# Designing an antibody Fv against an HPt domain-containing protein

Target, an HPt domain-containing protein from Bdellovibrio bacteriovorus: MNKLDFKEVLDRNFLGDWDLFKIVTDTFCDTVPGQLGDLKAAIASRQNKRIKETAHKLKGSVAHFHHLDPVTTAKSIEEQWQNPNYPEIEASFIRLNGEILTLMADLKTICSAK

Starting antibody Fv: VH: EVQLQESGPSLVKPSQTLSLTCSVTGDSMSILFWSWIRKFPGNKLEYMGYILLIGKTKYHPSLKSRISITRDTSKNQHYLQLSSVTTEDTATYYCANVQGEYWGEGTLVTVSA VL: DIVLTQSPATLSVTPGDSVSLSCRASQSVSNYLHWYQQKSHESPRLLIKYASERESGIPSRFSGSGSGTDFTLSINSVETEDFGMYFCQQVYSNPFTFGGGTKLEIK

Modelled complex:
């Protein structure tokens, strides 16, 4: 997330409220590694309903930050739960994990610079 | 999908407190701000105020002495209280998210003796 | 409070006409201006956000332009379902005021 993207996120999604942004960001960074682990475990055990539930939770968590890539990737995993292509879901998880780690790093940088 | 529904009495006497509830259903985890808006007879909209997920509020200055917006996150509800009402408070009351994407159906509140 | 003045108050047109609705702010609101449609007995419907961004599901005949103090909602080839009230709202500073509205009615 570059400097312009952060300003837009703060102003539009958080109405310029830094305290709210900080709280949501801290909560996101504290909880999302566990959510990723839950999704990984659900995929590994092929528990289709749990794949849907954990992907849905991740989608909601990343939606606050006006980032389309992780939202789209999480949605694609969620939508496959009834008729899953497990190799495709595994590839999507790897992509989602990388996208979220990048988002977390960007958010931590923004919070450190403030 | 996110859905909002206002509830409360449709008739309130002057000098009483108007109390309304907004019930939120669906996937509301991404919604950080909830607001109340009212529409007077004659199609005039007034933004009354909002509440953030973290509990902070902002109110229209003209209502600040009479308005309270609160929330109960465990029930997915937020509330409007408007004290010392007069007939000029007769309006259709809406709850909405601040971004304007989701609106309740609205509820007409008449203030009459 | 930031005052939004909408003009005209009423606009009478025939389906197929193209129209422009004006919203003028008493001070700059940057691009923090939204447009809503409200038909009788319905809740407001978000059409355009941040001056020019069409909301999902809104027909392409609706477009918004402007920044600062002068804003325009354009409807290209009005359809019968478009008649009703149109409001602008600034979301630049509290209170997030609305304009007085423009009524779009059939001629």
């Amino acid at each position: 997330m570059n400097k312009l993207d952060f300003k837009e996120v703060l102003d539009r999604n958080f109405l310029g409220d830094w305290d709210l942004f900080k709280i949501v960001t801290d909560t996101f960074c504290d909880t999302v590694p566990g959510q990723l682990g839950d999704l990984k475990a659900a995929i590994a055990s092929r528990q289709n309903k749990r794949i849907k539930e954990t992907a849905h939770k991740l989608k909601g968590s990343v939606a606050h930050f006006h980032h389309l890539d992780p939202v789209t990737t999480a949605k694609s995993i969620e939508e496959q739960w009834q008729n899953p292509n497990y190799p495709e879901i595994e590839a999507s998880f790897i992509r989602l994990n990388g996208e979220i780690l990048t988002l977390m790093a960007d958010l931590k940088t923004i919070c450190s610079a403030k | 999908e996110v859905q909002l529904q206002e509830s409360g009495p449709s008739l309130v006497k002057p000098s009483q407190t108007l109390s309304l509830t907004c019930s939120v259903t669906g996937d509301s985890m991404s919604i950080l701000f909830w607001s109340w808006i009212r529409k007077f007879p004659g199609n005039k909209l007034e933004y009354m105020g909002y509440i953030l997920l973290i509990g902070k509020t902002k109110y229209h200055p003209s209502l600040k002495s009479r308005i309270s917006i609160t929330r109960d996150t465990s029930k997915n509800q937020h509330y409007l209280q408007l004290s010392s009402v007069t007939t000029e408070d007769t309006a259709t009351y809406y709850c909405a998210n601040v971004q304007g994407e989701y609106w309740g159906e609205g509820t007409l509140v008449t203030v009459s003796a | 409070d930031i005052v939004l003045t909408q003009s005209p108050a009423t606009l009478s047109v025939t389906p197929g006409d193209s129209v422009s609705l004006s919203c003028r702010a008493s001070q700059s609101v940057s691009n923090y201006l939204h447009w809503y449609q409200q038909k009788s007995h319905e809740s407001p419907r978000l059409l355009i956000k941040y001056a020019s961004e069409r909301e999902s599901g809104i027909p392409s005949r609706f477009s918004g332009s402007g920044s600062g103090t002068d804003f325009t909602l354009s409807i290209n080839s009005v359809e019968t379902e478009d008649f009703g009230m149109y409001f602008c709202q600034q979301v630049y500073s509290n209170p997030f005021t609305f304009g007085g509205g423009t009524k779009l009615e059939i001629k």

The site is mostly helical. In the starting model, the heavy chain covers target Phe14, Leu15, Leu20, Ile23, Val24 and His64 and forms salt bridges with target Asp17 and Asp19, while the light chain meets target Arg12.

All structures and outcomes here are computed predictions, and none has been checked by experiment. Each trial modifies the template, meaning the best design so far, and is compared with it. Numbering runs sequentially along each chain and follows no antibody convention.

## The hydrophobic patch and neighbouring loops

Trial 1. What happens with aspartate in place of heavy-chain Phe33 and isoleucine in place of light-chain Tyr50?

Result: A large predicted loss. In the template, Phe33 rests against target Phe14, Leu15 and Leu20, and Tyr50 against target Arg12. The variant cannot be placed reliably. A charge probably suits this oily patch poorly, though either replacement could contribute.

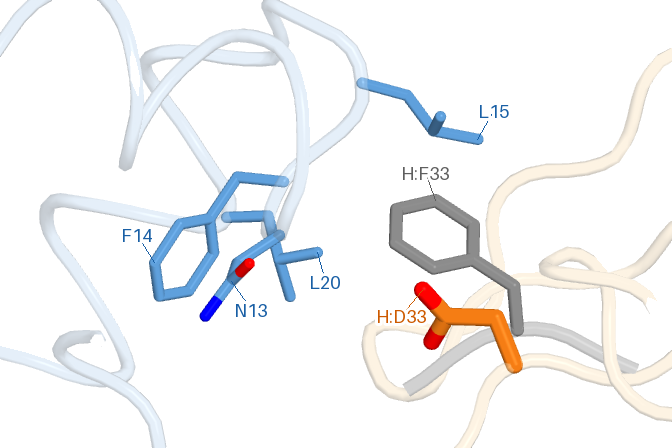
Aspartate (orange) in place of heavy-chain Phe33 (gray), overlaid on the template's pose, with target Phe14, Leu15 and Leu20 in blue. In every panel, a dashed line is a polar contact in that particular model; the text follows the consensus of the predictions, so the two can differ.

Trial 2. What about arginine in place of heavy-chain Phe33 and asparagine in place of heavy-chain Gln99?

Result: Computed binding goes down. Gln99 only grazes target Arg12 and Asn13, so removing the well-packed phenyl ring seems the likelier cause. The new contacts are uncertain.

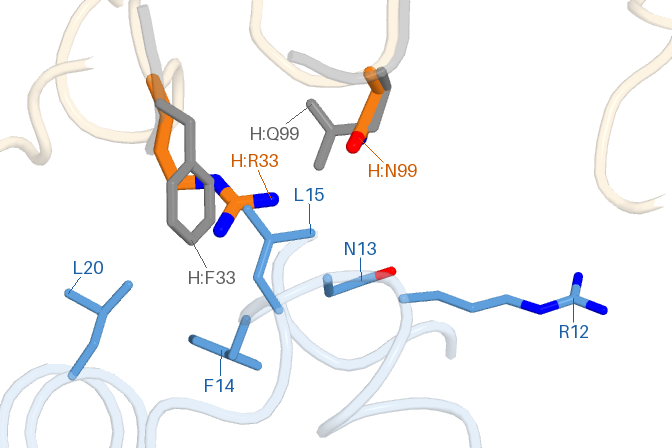
Arginine and asparagine in place of heavy-chain Phe33 and Gln99, overlaid on the template's pose near target Arg12, Asn13, Phe14, Leu15 and Leu20.

Trial 3. How does the design fare with tyrosine in place of heavy-chain Asp27 and valine in place of light-chain Phe96?

Result: It is predicted to bind more weakly. Asp27 has no lasting target contact, and Phe96 only brushes target Leu15. With no dependable pose for the variant, the contacts leave this unexplained.

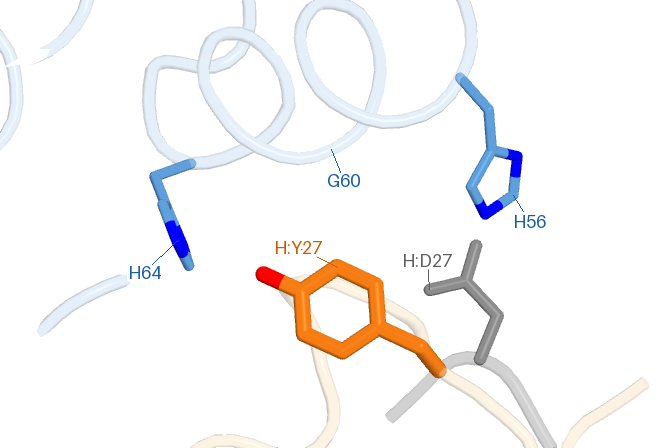
Tyrosine in place of heavy-chain Asp27, overlaid on the template's pose near target His56, Gly60 and His64.

Trial 4. What follows from leucine in place of heavy-chain Phe33 and tyrosine in place of light-chain Phe96?

Result: The pair is predicted to be deleterious. Again the pose is uncertain. Leucine is hydrophobic but may cover the patch less fully than a ring does.

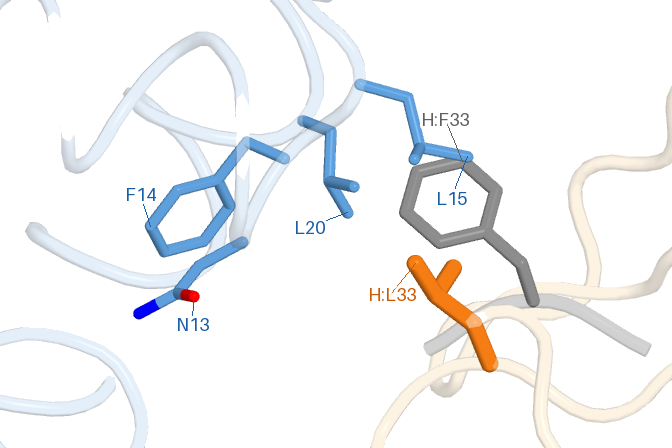
Leucine in place of heavy-chain Phe33, with target Phe14, Leu15 and Leu20.

## Heavy-chain CDR1 and CDR2

Trial 5. What is the effect of phenylalanine in place of heavy-chain Ser30 and asparagine in place of light-chain Tyr32?

Result: Computed binding stays about level. Where Ser30 grazes target His64, Phe30 lies against target Gly60 and makes a backbone hydrogen bond to His64. Two losses may offset this: light-chain position 32 leaves target Asp11, and heavy-chain Leu52 leaves target Asp17.

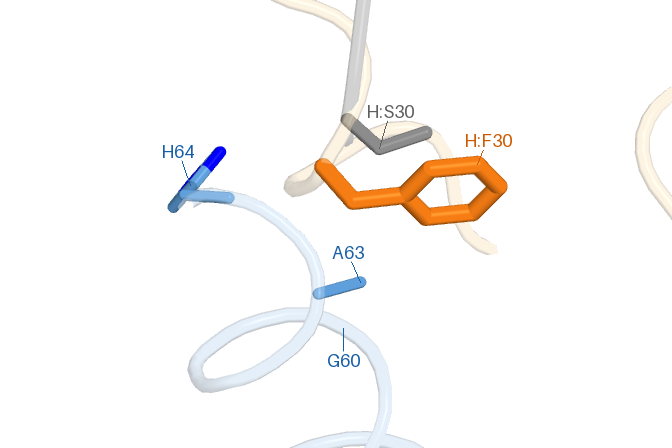
Phenylalanine in place of heavy-chain Ser30, with target Gly60, Ala63 and His64.

Trial 6. What about proline in place of heavy-chain Ser30 and tryptophan in place of heavy-chain Leu52?

Result: The pair is predicted to be neutral. Pro30 reaches target Gly60, and heavy-chain Asp27 gains a hydrogen bond to target His56. Trp52 keeps leucine's contact with target Leu20 but not with Asp17, and heavy-chain Ile54 comes off Leu20.

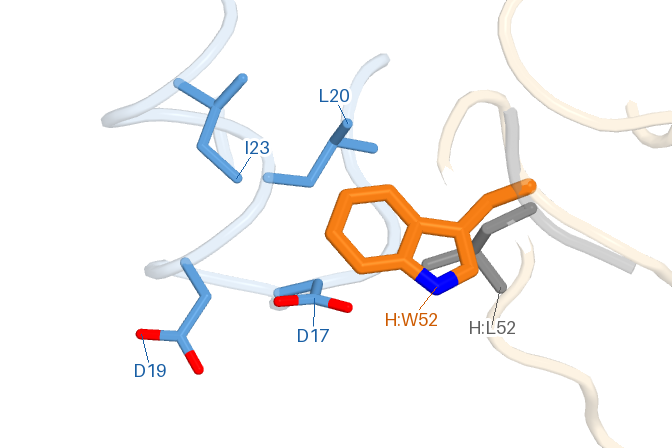
Tryptophan in place of heavy-chain Leu52, with target Asp17, Asp19, Leu20 and Ile23.

Trial 7. What about asparagine in place of both heavy-chain Ser30 and heavy-chain Leu52?

Result: A large predicted gain, and this design becomes the template. Asn30 meets target Gly60, Asn52 stays against target Leu20, and heavy-chain Asp27 hydrogen-bonds to target His56. These contacts resemble those of trial 6 and do not explain the difference. A small polar amide may suit the neighbourhood of target Asp17 better than leucine or tryptophan.

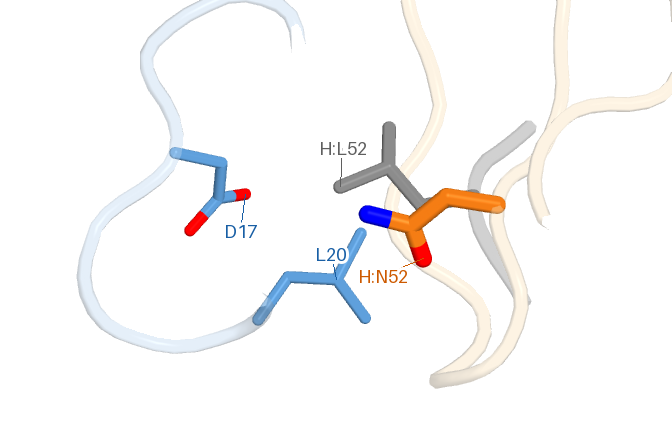
Asparagine in place of heavy-chain Leu52, with target Asp17 and Leu20.

Trial 8. What happens with leucine in place of heavy-chain Met29 and serine in place of heavy-chain Asn30?

Result: Computed binding hardly moves. Both positions give up target Gly60 and only skim the area around target His64. Since serine can return here, Asn52 is the likelier source of the previous gain, although no trial isolates it.

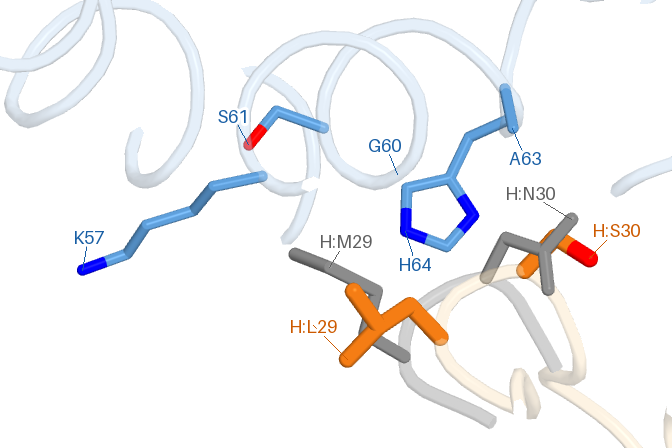
Leucine and serine in place of heavy-chain Met29 and Asn30, with target Gly60, Ala63 and His64.

Trial 9. What follows from alanine in place of heavy-chain Leu32 and proline in place of heavy-chain Ile54?

Result: The variant is far inferior by the score. Leu32 spans target Phe14, Leu20 and His64, whereas alanine scarcely reaches His64. Pro54 keeps target Leu20 but loses Ile23. New peripheral polar contacts apparently cannot make up for the missing nonpolar packing.

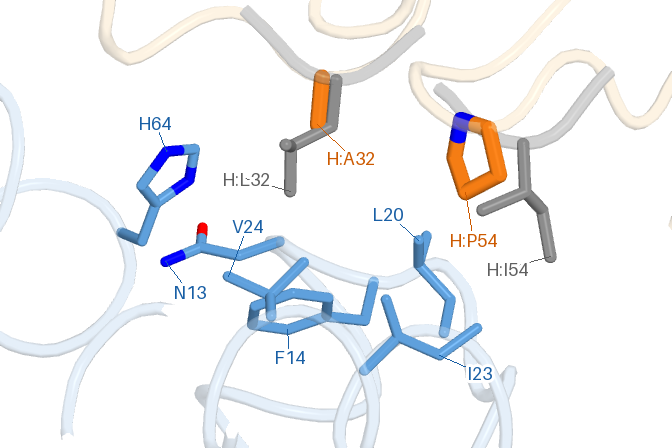
Alanine and proline in place of heavy-chain Leu32 and Ile54, with target Phe14, Leu20, Ile23 and His64.

Trial 10. What is the effect of glutamate in place of heavy-chain Asp27 and lysine in place of heavy-chain Asn30?

Result: Little change is predicted. Glutamate preserves the hydrogen bond to target His56, while Lys30 leaves target Gly60 and just brushes His64. Position 30 again appears tolerant.

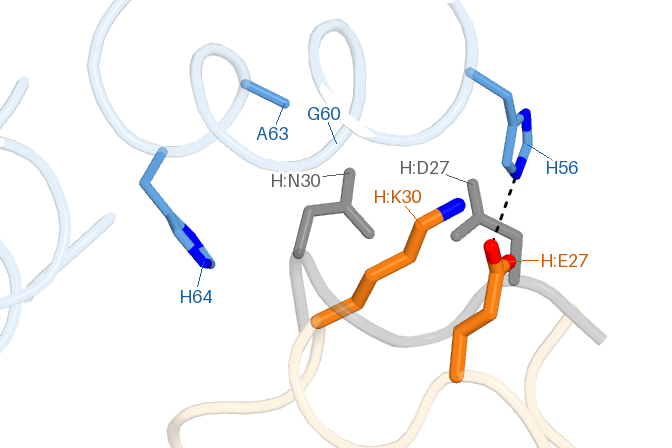
Glutamate and lysine in place of heavy-chain Asp27 and Asn30, with target His56, Gly60 and His64.

Trial 11. How does the design fare with serine in place of heavy-chain Leu32 and tryptophan in place of heavy-chain Asn52?

Result: Computed binding goes down sharply. Serine trades leucine's packing for a hydrogen bond to target His64. Trp52 touches target Val24 as well as Leu20, but heavy-chain Leu53 loses Leu20. Both the smaller residue at 32 and the bulkier one at 52 could be responsible.

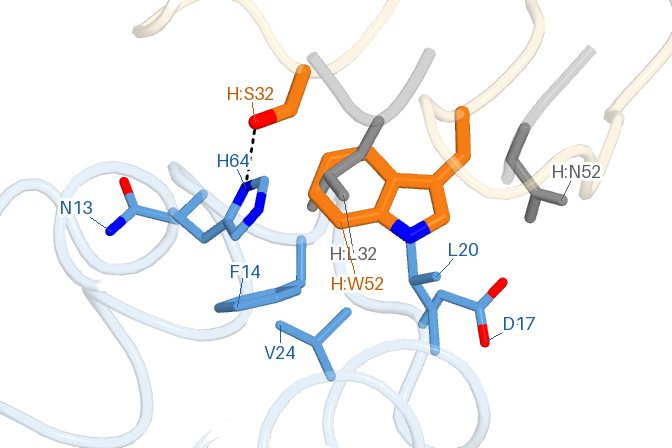
Serine and tryptophan in place of heavy-chain Leu32 and Asn52, with target Phe14, Leu20, Val24 and His64.

## The aromatic contacts of both chains

Trial 12. What about asparagine in place of heavy-chain Leu32 and phenylalanine in place of heavy-chain Tyr50?

Result: A predicted loss. Phe50 still rests on target Leu15, while Asn32 hydrogen-bonds to target His64 and the backbone of target Asn13. Polar bonds at position 32 again seem a poor substitute for leucine's packing.

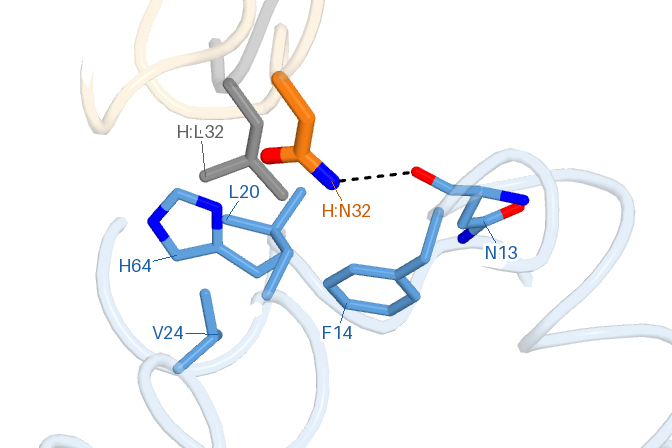
Asparagine in place of heavy-chain Leu32, with target Asn13, Phe14, Leu20 and His64.

Trial 13. What happens with lysine in place of heavy-chain Tyr50 and glutamate in place of light-chain Tyr32?

Result: The variant is predicted to bind more weakly. Lysine keeps the contact with target Leu15 but brings a charge near that nonpolar side chain, a plausible cost. Glu32 abandons tyrosine's contact with target Arg12, and light-chain Phe96 loses Leu15.

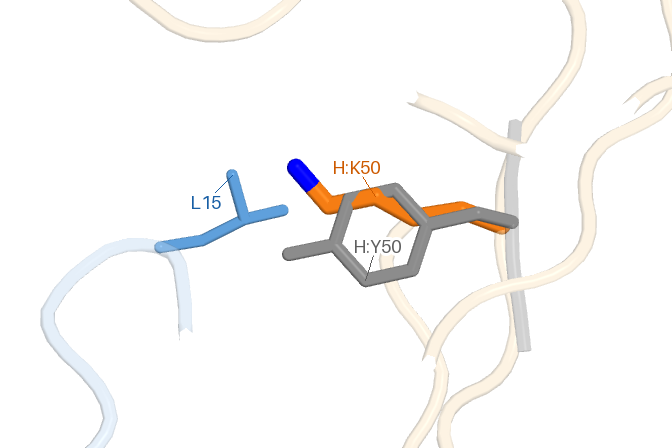
Lysine in place of heavy-chain Tyr50, with target Leu15.

Trial 14. What follows from leucine in place of heavy-chain Asn30 and tryptophan in place of heavy-chain Phe33?

Result: The pair is predicted to be strongly deleterious. Tryptophan retains phenylalanine's partners and adds a hydrogen bond to the backbone of target Asn13. However, heavy-chain Leu32 loses target Phe14 and Leu20, and Leu30 leaves target Gly60. The larger ring may crowd its neighbour.

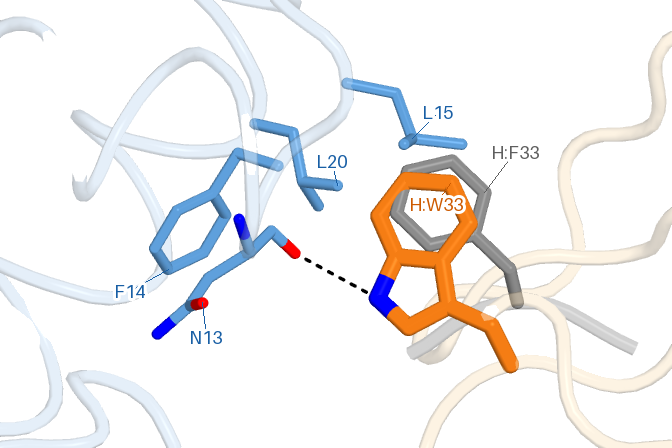
Tryptophan in place of heavy-chain Phe33, with target Asn13, Phe14, Leu15 and Leu20.

Trial 15. What is the effect of tyrosine in place of heavy-chain Leu32 and lysine in place of light-chain Tyr50?

Result: A large predicted loss. The antibody shifts, the new tyrosine finds no stable partner, and Lys50 only grazes target Asp11 instead of covering Arg12. Salt bridges to target Asp17 and Arg12 break. Tyrosine may be too large for leucine's space, and lysine may be repelled by Arg12.

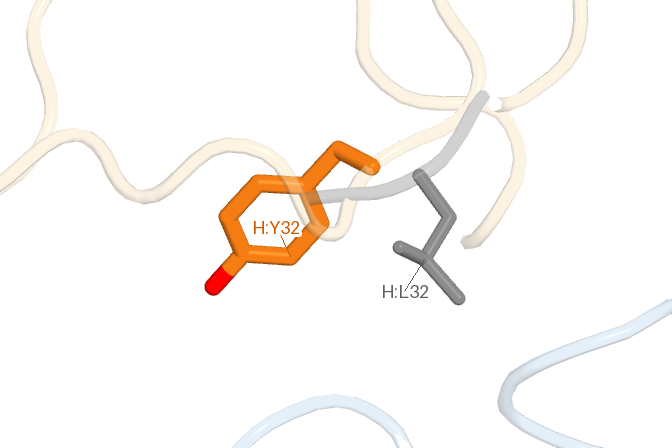
Tyrosine in place of heavy-chain Leu32, with the template overlaid on the new pose and no target residue near enough to draw.

Trial 16. What about leucine in place of heavy-chain Phe33 and tryptophan in place of light-chain Tyr50?

Result: The variant is inferior by the score. Trp50 maintains the contact with target Arg12, but Leu33 holds only target Leu15, losing Phe14 and Leu20. As in trial 4, leucine seems too small to span the patch.

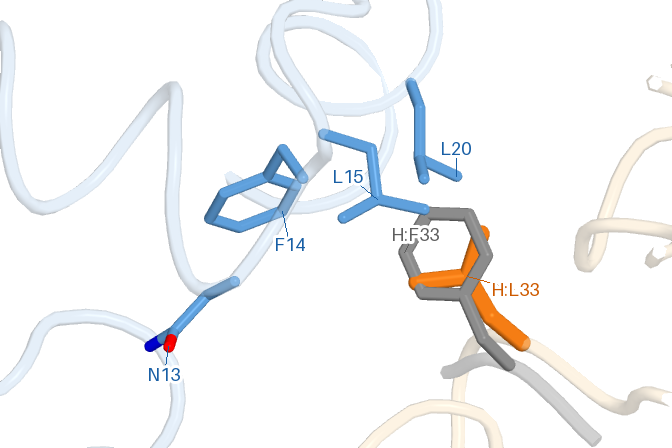
Leucine in place of heavy-chain Phe33, with target Phe14, Leu15 and Leu20.

## Heavy-chain CDR2 and the rim of the site

Trial 17. How does the design fare with glutamate in place of heavy-chain Met29 and arginine in place of heavy-chain Lys56?

Result: It is predicted to bind more tightly and becomes the template. Glu29 exchanges methionine's contact with target Gly60 for a salt bridge to target Lys57. Arg56 bridges target Asp17 and Asp19, whereas lysine in the preceding template pairs only with Asp17. Better charge matching probably helps, but the two contributions cannot be separated.

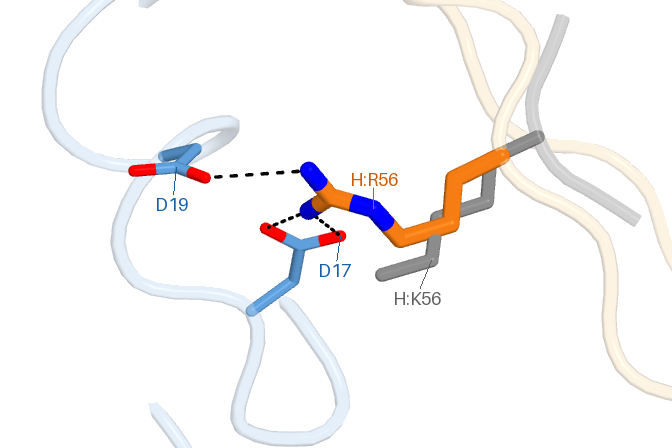
Arginine in place of heavy-chain Lys56, with target Asp17 and Asp19.

Trial 18. What happens with lysine in place of heavy-chain Tyr50 and methionine in place of heavy-chain Leu53?

Result: Computed binding goes down. The new residues still touch target Leu15 and Leu20 respectively, but packing against target Asp17, Asp19 and Val24 is lost elsewhere. Lys50 also features in trial 13, which suggests that a charge is unwelcome there.

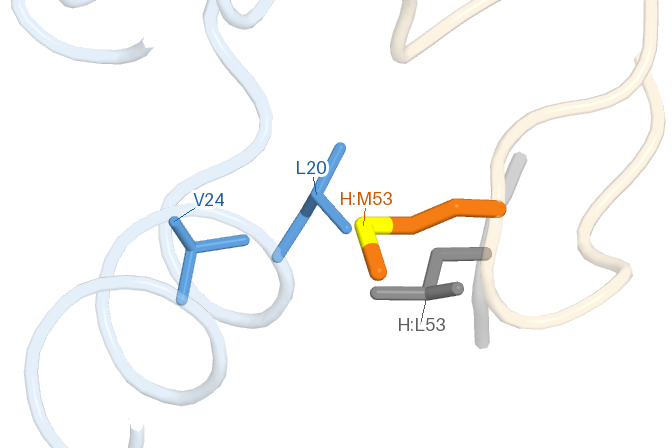
Methionine in place of heavy-chain Leu53, with target Leu20 and Val24.

## The whole interface

The best design overall is the template from trial 17: VH: EVQLQESGPSLVKPSQTLSLTCSVTGDSENILFWSWIRKFPGNKLEYMGYINLIGRTKYHPSLKSRISITRDTSKNQHYLQLSSVTTEDTATYYCANVQGEYWGEGTLVTVSA VL: DIVLTQSPATLSVTPGDSVSLSCRASQSVSNYLHWYQQKSHESPRLLIKYASERESGIPSRFSGSGSGTDFTLSINSVETEDFGMYFCQQVYSNPFTFGGGTKLEIK

Its heavy chain carries glutamate in place of Met29, asparagine in place of both Ser30 and Leu52, and arginine in place of Lys56. The light chain is unchanged. The design is predicted to bind far more tightly than the starting Fv, and its interface is modelled with confidence.

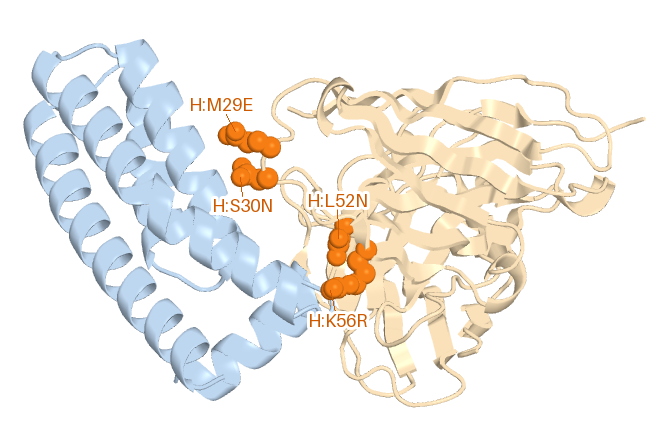
The final complex, with the target pale blue, the antibody pale orange and the side chains that differ from the start as orange spheres.

The predictions favor a closely fitted hydrophobic centre. Heavy-chain Leu32 lies against target Phe14, Val24 and His64, and heavy-chain Phe33 across target Phe14, Leu15 and Leu20. Every variant that alters either position shows a predicted loss, though each also carries a second replacement. Heavy-chain Tyr50 and Val98 add cover on target Leu15, and heavy-chain Leu53 and Ile54 on target Leu20.

Around this centre, the predictions favor complementary polar residues. These are heavy-chain Asn52, which hydrogen-bonds to target Asp17 in the final model, heavy-chain Arg56 facing target Asp17 and Asp19, and heavy-chain Glu29 facing target Lys57. Either acidic residue at heavy-chain position 27 can meet target His56, and heavy-chain position 30 accepts varied side chains. Light-chain Tyr32, Tyr50 and Glu53 give target Arg12 aromatic packing and a countercharge.

The predictions argue against shrinking, enlarging or adding polarity at heavy-chain positions 32 and 33, against charges in place of the interface tyrosines, and against trading central packing for extra hydrogen bonds.